The target is a DUF86 domain-containing protein from Chloroflexota.

Target sequence: MKTTRDYLLDFLDYIAKVEQFTREGRERFLTDEKTQMATLRGFEVIGEIAKRLPESLLEQQPEIEWKKIKGFRDFLAHHYEEVLPVIVWESVEKLPELRAAVEALLASLPLDDE

Starting antibody Fv, numbered sequentially along each chain: VH: QVQLQQSGPGLVKPSGTLSLTCAVSGAPIEPYYLWSWVRQSPGRGLEWIGGIYLYGRATYSPSLKSRVTMSVDQPKNQFSLHLTSVTAADTAVYYCARGGPANSYWGQGTLVTVSS VL: DIQLTQSPSSLSVSVGDRVTITCRASQAIGKYLAWYQQKPGKAPKLLLYAAKKLQSGVPSRFSGSGSGTDFTLTISSLQPEDFATYYCQHRNLPFFFGGGTKVEIK

Here is the predicted structure of the unmutated complex.
Amino acid sequence: MKTTRDYLLDFLDYIAKVEQFTREGRERFLTDEKTQMATLRGFEVIGEIAKRLPESLLEQQPEIEWKKIKGFRDFLAHHYEEVLPVIVWESVEKLPELRAAVEALLASLPLDDE
Amino acid sequence: QVQLQQSGPGLVKPSGTLSLTCAVSGAPIEPYYLWSWVRQSPGRGLEWIGGIYLYGRATYSPSLKSRVTMSVDQPKNQFSLHLTSVTAADTAVYYCARGGPANSYWGQGTLVTVSS
Amino acid sequence: DIQLTQSPSSLSVSVGDRVTITCRASQAIGKYLAWYQQKPGKAPKLLLYAAKKLQSGVPSRFSGSGSGTDFTLTISSLQPEDFATYYCQHRNLPFFFGGGTKVEIK
Repeated sequence: MKTTRDYLLDFLDYIAKVEQFTREGRERFLTDEKTQMATLRGFEVIGEIAKRLPESLLEQQPEIEWKKIKGFRDFLAHHYEEVLPVIVWESVEKLPELRAAVEALLASLPLDDE
Repeated sequence: QVQLQQSGPGLVKPSGTLSLTCAVSGAPIEPYYLWSWVRQSPGRGLEWIGGIYLYGRATYSPSLKSRVTMSVDQPKNQFSLHLTSVTAADTAVYYCARGGPANSYWGQGTLVTVSS
Repeated sequence: DIQLTQSPSSLSVSVGDRVTITCRASQAIGKYLAWYQQKPGKAPKLLLYAAKKLQSGVPSRFSGSGSGTDFTLTISSLQPEDFATYYCQHRNLPFFFGGGTKVEIK
């Protein structure tokens, strides 16, 4: 069973994966189906991790639209054929803010839960 | 069923503001679709005006960008178009649409005439 | 800017004819193309998306092909209800339409 710390580390790992997949920029992303598929899978996992974290923890970073992150995962699960690449790219552009927030949440955890 | 119902005035004076609203029934305005406006003038083709997504993020046609705004009213489940400084060239039938890989749902169309 | 050029701009055809309409993008757009049918006084109706996927309820006489820059809409045997104007649309930014192709009775 994964701890809250484990989920936050996974969260950071998947943010880093999506950042790596998309490092060639917007124009490459909008035309490269392989990169799009990898990025969509990354956002599915990111949204699932967010759903498993305690709400009281997420509330410590209220600037992050956690509902939208979780909702994107739900949309992809039921409507994957309807996704627009330009909308996915907006989520890619928000990754630096998300990473900083998750790093702050990780740093806020008590160390005595080891 | 998802339905898009348009409302707004059909006559606008030159230099005024064209304002239209699209009421959505049968589903909420999901932020992951592109909620679009399209127009068609007599004898011309379809022209994409712009769209709104993520509850307020907008993208507009470059030729109209300086005069157009869009908004979403989540409680009313409506989205709106505002086009300022109108001229006779803006006379057209205006449509709202919900888009993903294509515009699958369309409003009924509203003829807006720009005339004194 | 991505431009879509439809050809021809109009066709005069008979019931039963095979109809082919082309749409050319000024740069590669992958599969991000839709086709619409529009009759006078009506909103456009979606026919195909992702270049060649038929929308639910669209007759199988309609088909699409192409990827990249060159796309084709084909009506294998024109029916009386198929006289209309047809538009292609790029389904990424910007979401511009082609100029349209009017299919009219000979």

All structures and binding outcomes here are computational predictions, not measurements.

## Mutant 1: heavy 32 and 54

Problem: What happens with methionine in place of heavy Tyr32 and phenylalanine in place of heavy Leu54?

Solution: The pair is predicted to weaken binding relative to the starting design, which remains the reference. Tyr32, in CDR-H1, hydrogen-bonds to the backbone of target Lys68 and Phe72 and packs against Gly71, Phe72 and Phe75. Leu54, in CDR-H2, rests on target Lys68. The mutant has no reliable pose. Losing tyrosine's ring and hydroxyl may matter, but either replacement could be responsible.

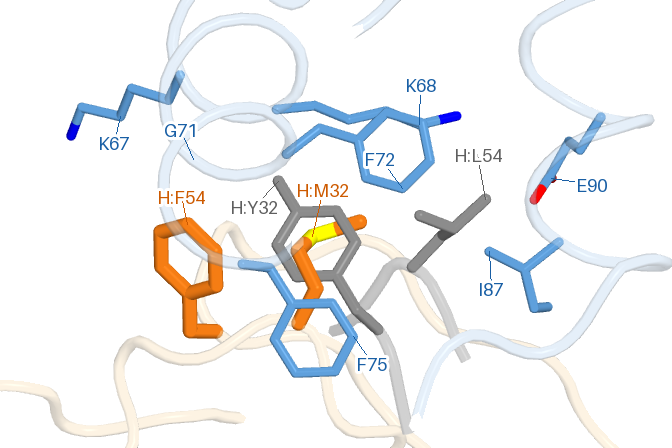
Heavy Met32 and Phe54 near target Lys68, Phe72 and Phe75, with old side chains gray, new ones orange and target residues blue. Each close-up shows one of several predicted models, with close polar atoms joined by dashes; the description keeps to bonds found in a majority of the models.

## Mutant 2: light 32

Problem: What does threonine in place of light Tyr32 do?

Solution: Predicted binding is about unchanged, and the reference stays. This CDR-L1 tyrosine hydrogen-bonds to target Gln36 and lies against Pro85, whereas threonine only grazes Leu30. The tyrosine's contacts appear dispensable here.

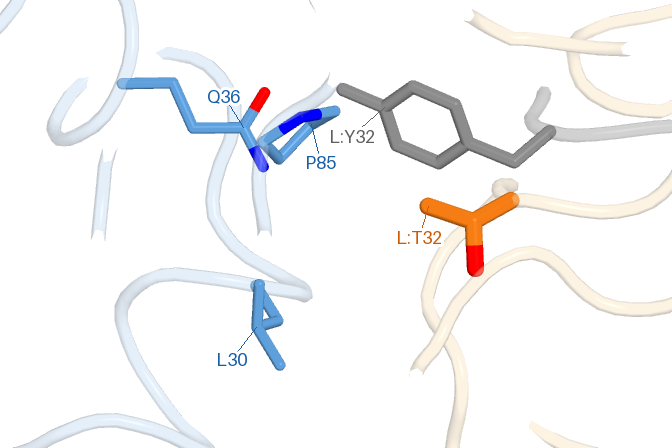
Light Thr32 with target Leu30, Gln36 and Pro85.

## Mutant 3: heavy 103 and light 93

Problem: How does the design fare with serine in place of heavy Asn103 and lysine in place of light Leu93?

Solution: It is predicted to bind more tightly and becomes the reference. Neither residue at heavy 103 makes steady contact. In CDR-L3, Lys93 keeps leucine's packing on target Val86 and adds a salt bridge to Glu90, which suits its long, positively tipped chain. Light Lys53 also gains a bridge to target Glu81. These charge pairs may help, though neither replacement is tested alone.

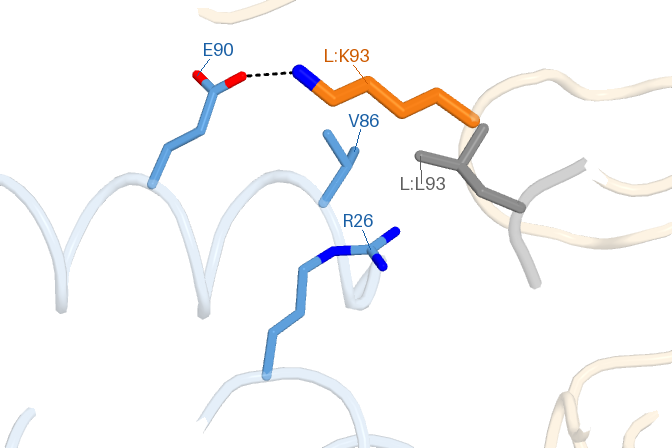
Light Lys93 with target Arg26, Val86 and Glu90.

## Mutant 4: heavy 55

Problem: What follows from glutamate in place of heavy Tyr55?

Solution: Affinity is expected to fall sharply, so the reference stands. This CDR-H2 tyrosine only brushes target Lys68, and the mutant cannot be placed with confidence. An acid near a lysine might seem favorable, and the contacts do not explain the loss.

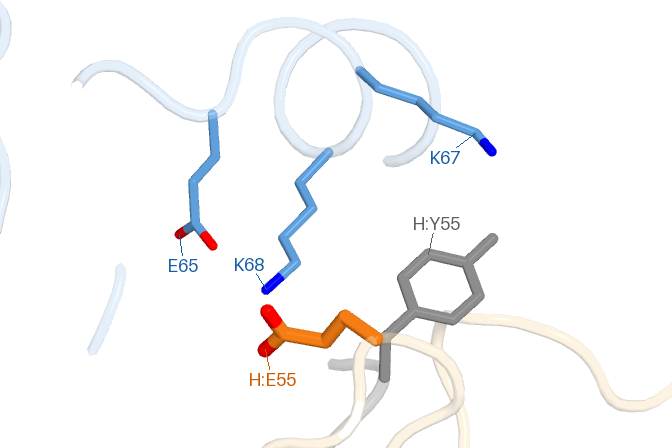
Heavy Glu55, overlaid on the reference pose, near target Glu65, Lys67 and Lys68.

## Mutant 5: light 30

Problem: What is the effect of asparagine in place of light Gly30?

Solution: It is predicted to destabilize the complex greatly and is discarded. The CDR-L1 glycine makes only faint contact with target Leu30 and Thr31, and no dependable pose emerges for asparagine. The loop may need glycine's small size or backbone freedom.

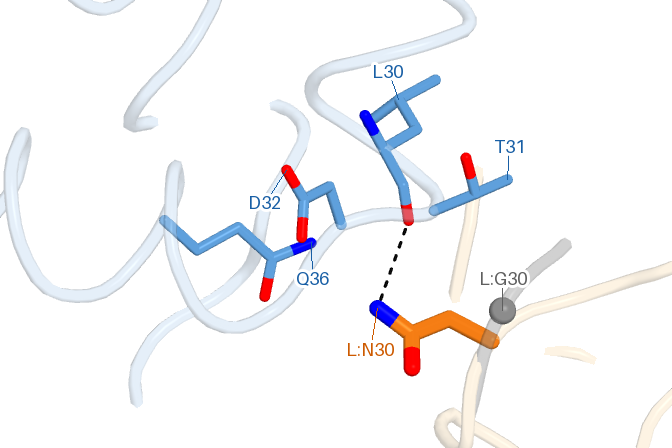
Light Asn30 with target Leu30, Thr31 and Asp32.

## Mutant 6: heavy 54

Problem: What happens with glycine in place of heavy Leu54?

Solution: This mutant scores far below the reference and is dropped. Leucine packs on target Lys68, while the glycine mutant's pose is uncertain. Removing the side chain probably costs nonpolar contact and may loosen CDR-H2.

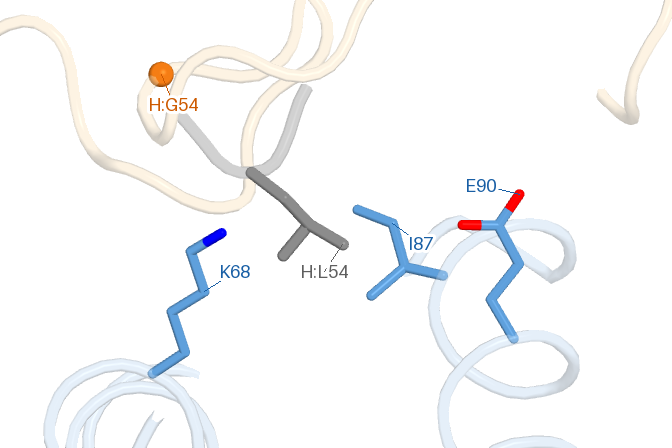
Heavy Gly54, overlaid on the reference pose, near target Lys68, Ile87 and Glu90.

## Mutant 7: heavy 101

Problem: What does alanine in place of heavy Pro101 do?

Solution: Alanine is predicted to strengthen binding and enters the reference. Both residues pack on target Glu82 from CDR-H3, but alanine adds a backbone-to-backbone hydrogen bond with it, plausibly through the amide hydrogen that proline lacks. The backbone of heavy Ser103 now bonds to target Glu82 too. Heavy Tyr55 gains contact with target Glu65, while light Tyr32 loses contact with target Leu30.

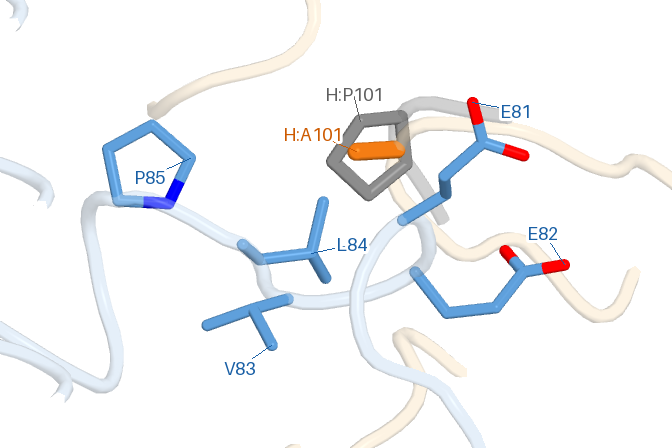
Heavy Ala101 with target Glu81, Glu82 and Val83.

## Mutant 8: heavy 33 and light 49

Problem: What comes of aspartate in place of heavy Tyr33 and phenylalanine in place of light Tyr49?

Solution: The mutant is predicted to bind far more weakly, and the reference holds. Tyr33 packs on target Phe75 and Glu82, while Tyr49, a framework residue, packs on and hydrogen-bonds to target Glu81. No trustworthy pose remains. Aspartate could repel Glu82, and phenylalanine lacks the bonding hydroxyl, but their effects cannot be separated.

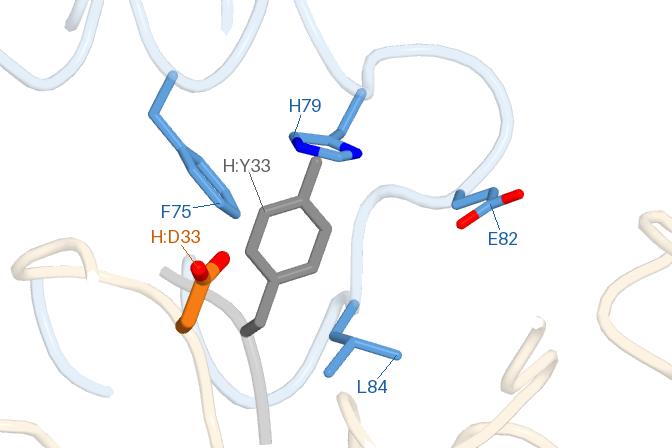
Heavy Asp33 with target Phe75, His79 and Glu82.

## Mutant 9: heavy 55

Problem: With heavy Ala101 present, what does glutamate in place of heavy Tyr55 do?

Solution: Again it is expected to reduce affinity steeply and is not kept. Tyrosine now packs on target Glu65 and Lys68, and the mutant's placement is unresolved. Repulsion from Glu65 is possible, although mutant 4 fares similarly when tyrosine has no such contact.

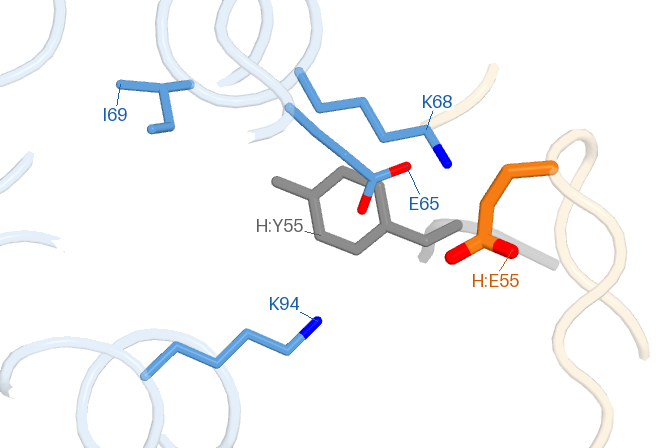
Heavy Glu55, overlaid on the reference pose, near target Glu65, Lys68 and Lys94.

## Mutant 10: heavy 32 and light 93

Problem: What happens with alanine in place of heavy Tyr32 and threonine in place of light Lys93?

Solution: The design scores below the reference, which is retained. Alanine still touches target Phe72 and Phe75 but loses the hydrogen bonds and the packing on Gly71 and Ile87. Threonine keeps target Val86 but gives up the Glu90 salt bridge. Heavy Tyr53 also loses its bond to target Glu90. A new bridge from heavy Arg57 to target Glu93 apparently cannot compensate.

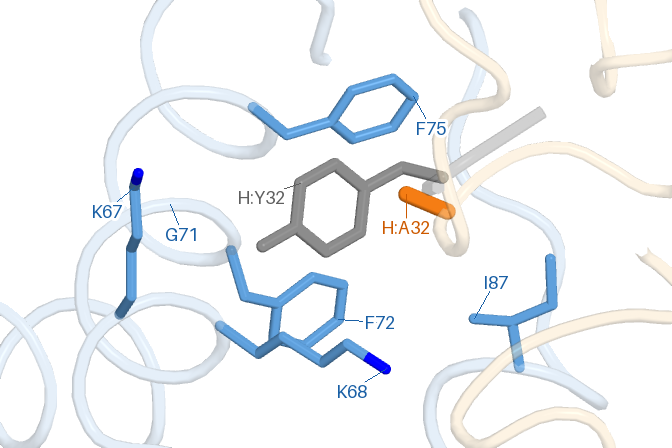
Heavy Ala32 with target Gly71, Phe72 and Phe75.

## Mutant 11: light 91

Problem: What is the effect of leucine in place of light Arg91?

Solution: Binding is predicted to weaken severely, so arginine stays. It sits in CDR-L3, scarcely reaching target Leu84 and Pro85, and the mutant has no credible pose. Such slight contacts do not account for the result; arginine may support the antibody's own loops.

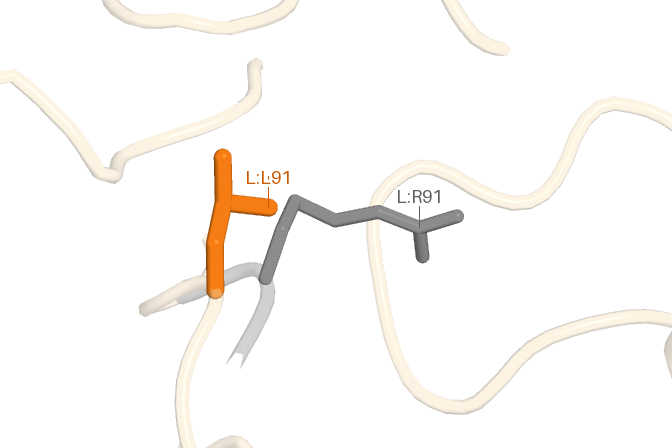
Light Leu91, overlaid on the reference pose, with no target residue close enough to draw.

## Mutant 12: heavy 34 and 55

Problem: How does the design fare with isoleucine in place of heavy Leu34 and alanine in place of heavy Tyr55?

Solution: The pair is expected to enhance affinity, giving a new reference. In CDR-H1, isoleucine packs on target Leu84, which leucine hardly reaches. Alanine gives up target Glu65 and only skims Lys68. Light Tyr32 regains target Leu30, though heavy Arg57 approaches the like-charged target Lys94. Better nonpolar fit may explain the gain, but neither replacement is isolated. Position 55 evidently can do without a ring.

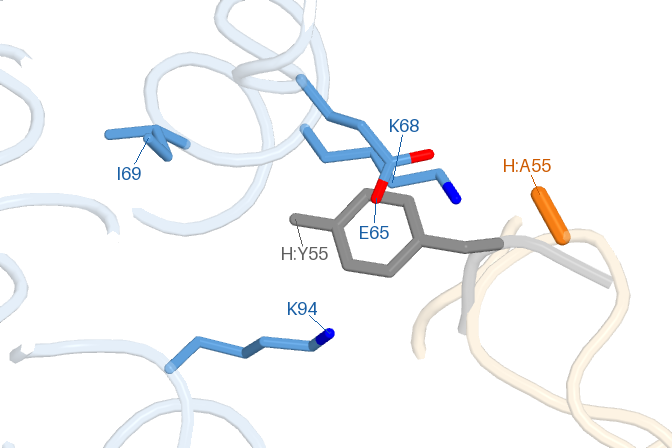
Heavy Ala55 with target Glu65, Lys68 and Lys94.

## Mutant 13: heavy 32 and 102

Problem: What follows from lysine in place of heavy Tyr32 and serine in place of heavy Ala102?

Solution: Together they are predicted to destabilize the complex greatly, and neither is kept. Ala102 packs on target Glu81 and bonds through its backbone to Glu82. The mutant's pose is unreliable. Lysine may be a poor match for the target's Phe72 and Phe75, where tyrosine sits, while serine's share is unknown.

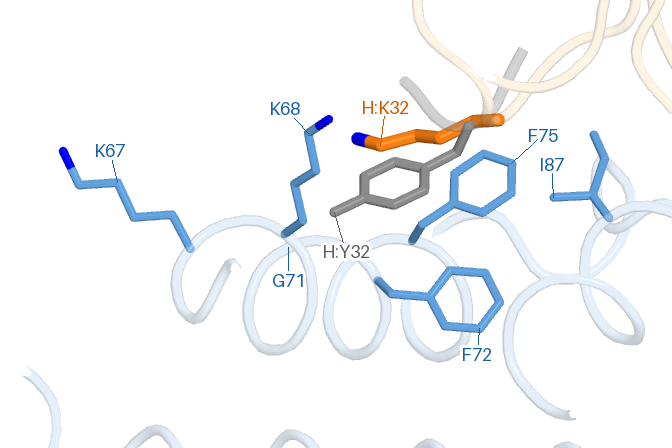
Heavy Lys32 with target Lys68, Phe72 and Phe75.

## Mutant 14: heavy 102 and light 91

Problem: What happens with proline in place of heavy Ala102 and lysine in place of light Arg91?

Solution: The mutant scores far below the reference and is set aside. It yields no convincing pose. Proline cannot donate a backbone hydrogen bond to target Glu82 as alanine can. Lysine preserves arginine's charge but not its shape, and mutant 11 suggests that position is sensitive. Either could be the cause.

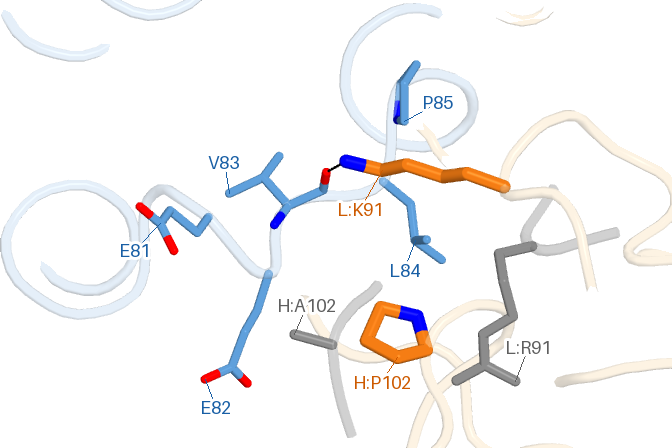
Light Lys91 and heavy Pro102 with target Glu81, Glu82 and Leu84.

## Mutant 15: heavy 30 and 101

Problem: What comes of methionine in place of heavy Glu30 and arginine in place of heavy Ala101?

Solution: Much weaker binding is predicted, and the reference is unchanged. Methionine packs on target Phe75, which glutamate only grazes. Arginine keeps the Glu82 contacts, bonds to the backbone of target Glu81 and packs on Val83. However, light Tyr49 loses its packing on Glu81, light Lys53 its salt bridge there, and heavy Tyr53 its contact with target Val86. The bulky arginine may disturb these partners, though methionine could contribute.

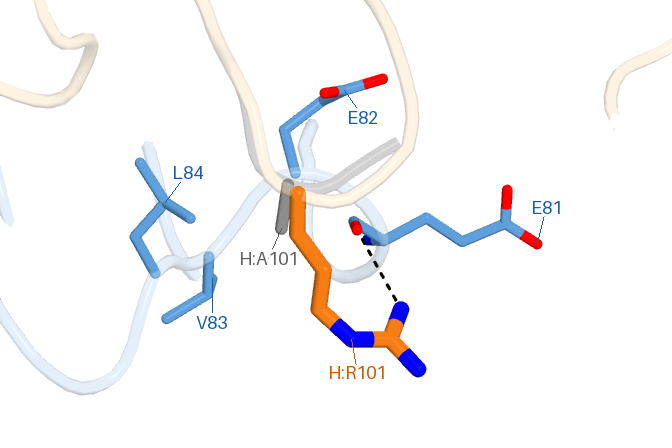
Heavy Arg101 with target Glu81, Glu82 and Val83.

## Mutant 16: light 29 and 32

Problem: What is the effect of leucine in place of light Ile29 and serine in place of light Tyr32?

Solution: They are expected to reduce affinity and are not adopted. Position 29 hardly touches the target with either residue. Serine loses tyrosine's contacts with target Leu30, Gln36 and Pro85, and light Asn92 lets go of target Pro85 and Val86. Since threonine is tolerated in mutant 2, on an earlier reference, losing the ring may not be the whole explanation.

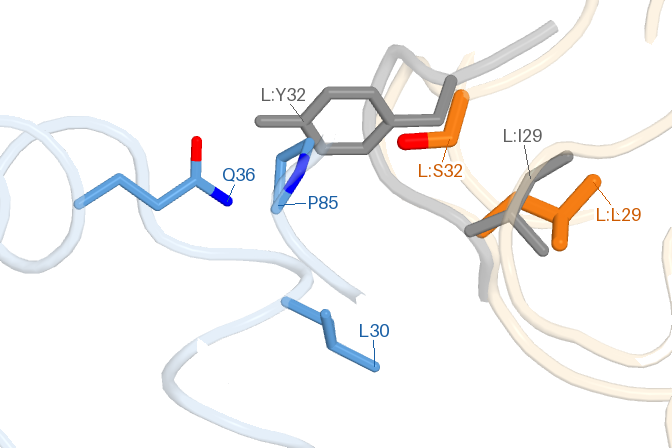
Light Ser32 and Leu29 with target Leu30, Gln36 and Pro85.

## Mutant 17: heavy 32

Problem: What does lysine in place of heavy Tyr32 do alone?

Solution: It is predicted to bind far more weakly, so tyrosine stays. Lysine keeps only the packing on target Phe75, losing Gly71, Phe72 and the backbone hydrogen bonds. The pose shifts, and heavy Tyr53, heavy Leu54 and light Tyr32 each lose a contact. This replacement alone could account for mutant 13, and it suggests that tyrosine anchors the antibody.

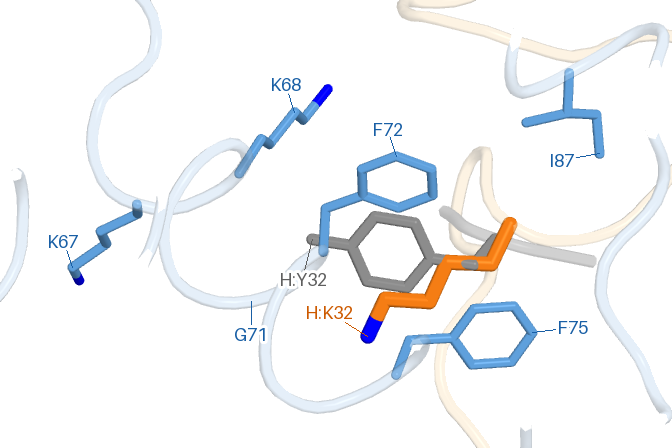
Heavy Lys32 with target Gly71, Phe72 and Phe75.

## What the target wants

The best design is mutant 12, carrying heavy Ile34, Ala55, Ala101 and Ser103 with light Lys93. It is predicted to bind far more tightly than the starting design, with a confidently modelled interface.

Final sequence: VH: QVQLQQSGPGLVKPSGTLSLTCAVSGAPIEPYYIWSWVRQSPGRGLEWIGGIYLAGRATYSPSLKSRVTMSVDQPKNQFSLHLTSVTAADTAVYYCARGGAASSYWGQGTLVTVSS VL: DIQLTQSPSSLSVSVGDRVTITCRASQAIGKYLAWYQQKPGKAPKLLLYAAKKLQSGVPSRFSGSGSGTDFTLTISSLQPEDFATYYCQHRNKPFFFGGGTKVEIK

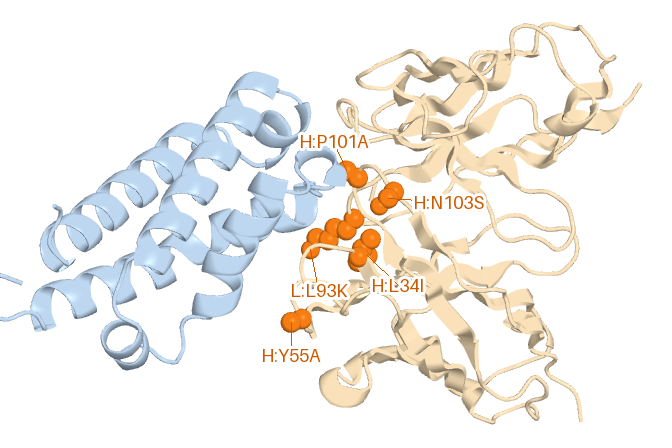
The final complex, with the target pale blue, the binder pale orange and side chains that differ from the start as orange spheres.

The predictions favor tyrosine at heavy 32, with its ring against target Gly71, Phe72 and Phe75 and hydrogen bonds to the target backbone. Nonpolar contact continues with heavy Tyr33 on target Phe75, heavy Ile34 on target Leu84, and heavy Tyr53 and Leu54 on target Ile87.

The target's glutamates favor hydrogen-bond donors and positive charges. Glu82 pairs with small residues at heavy 101 to 103 whose backbones are free to bond. Glu81 meets light Tyr49 and Lys53, while Glu90 meets heavy Tyr53, heavy Arg57 and light Lys93.

The predictions disfavor lysine at heavy 32, glycine at heavy 54, glutamate at heavy 55, proline at heavy 101, asparagine at light 30 and leucine at light 91. Aspartate at heavy 33, arginine at heavy 101 and proline at heavy 102 are suspect but appear only in pairs. Light Gly30 and Arg91 are worth keeping despite how little they touch the target.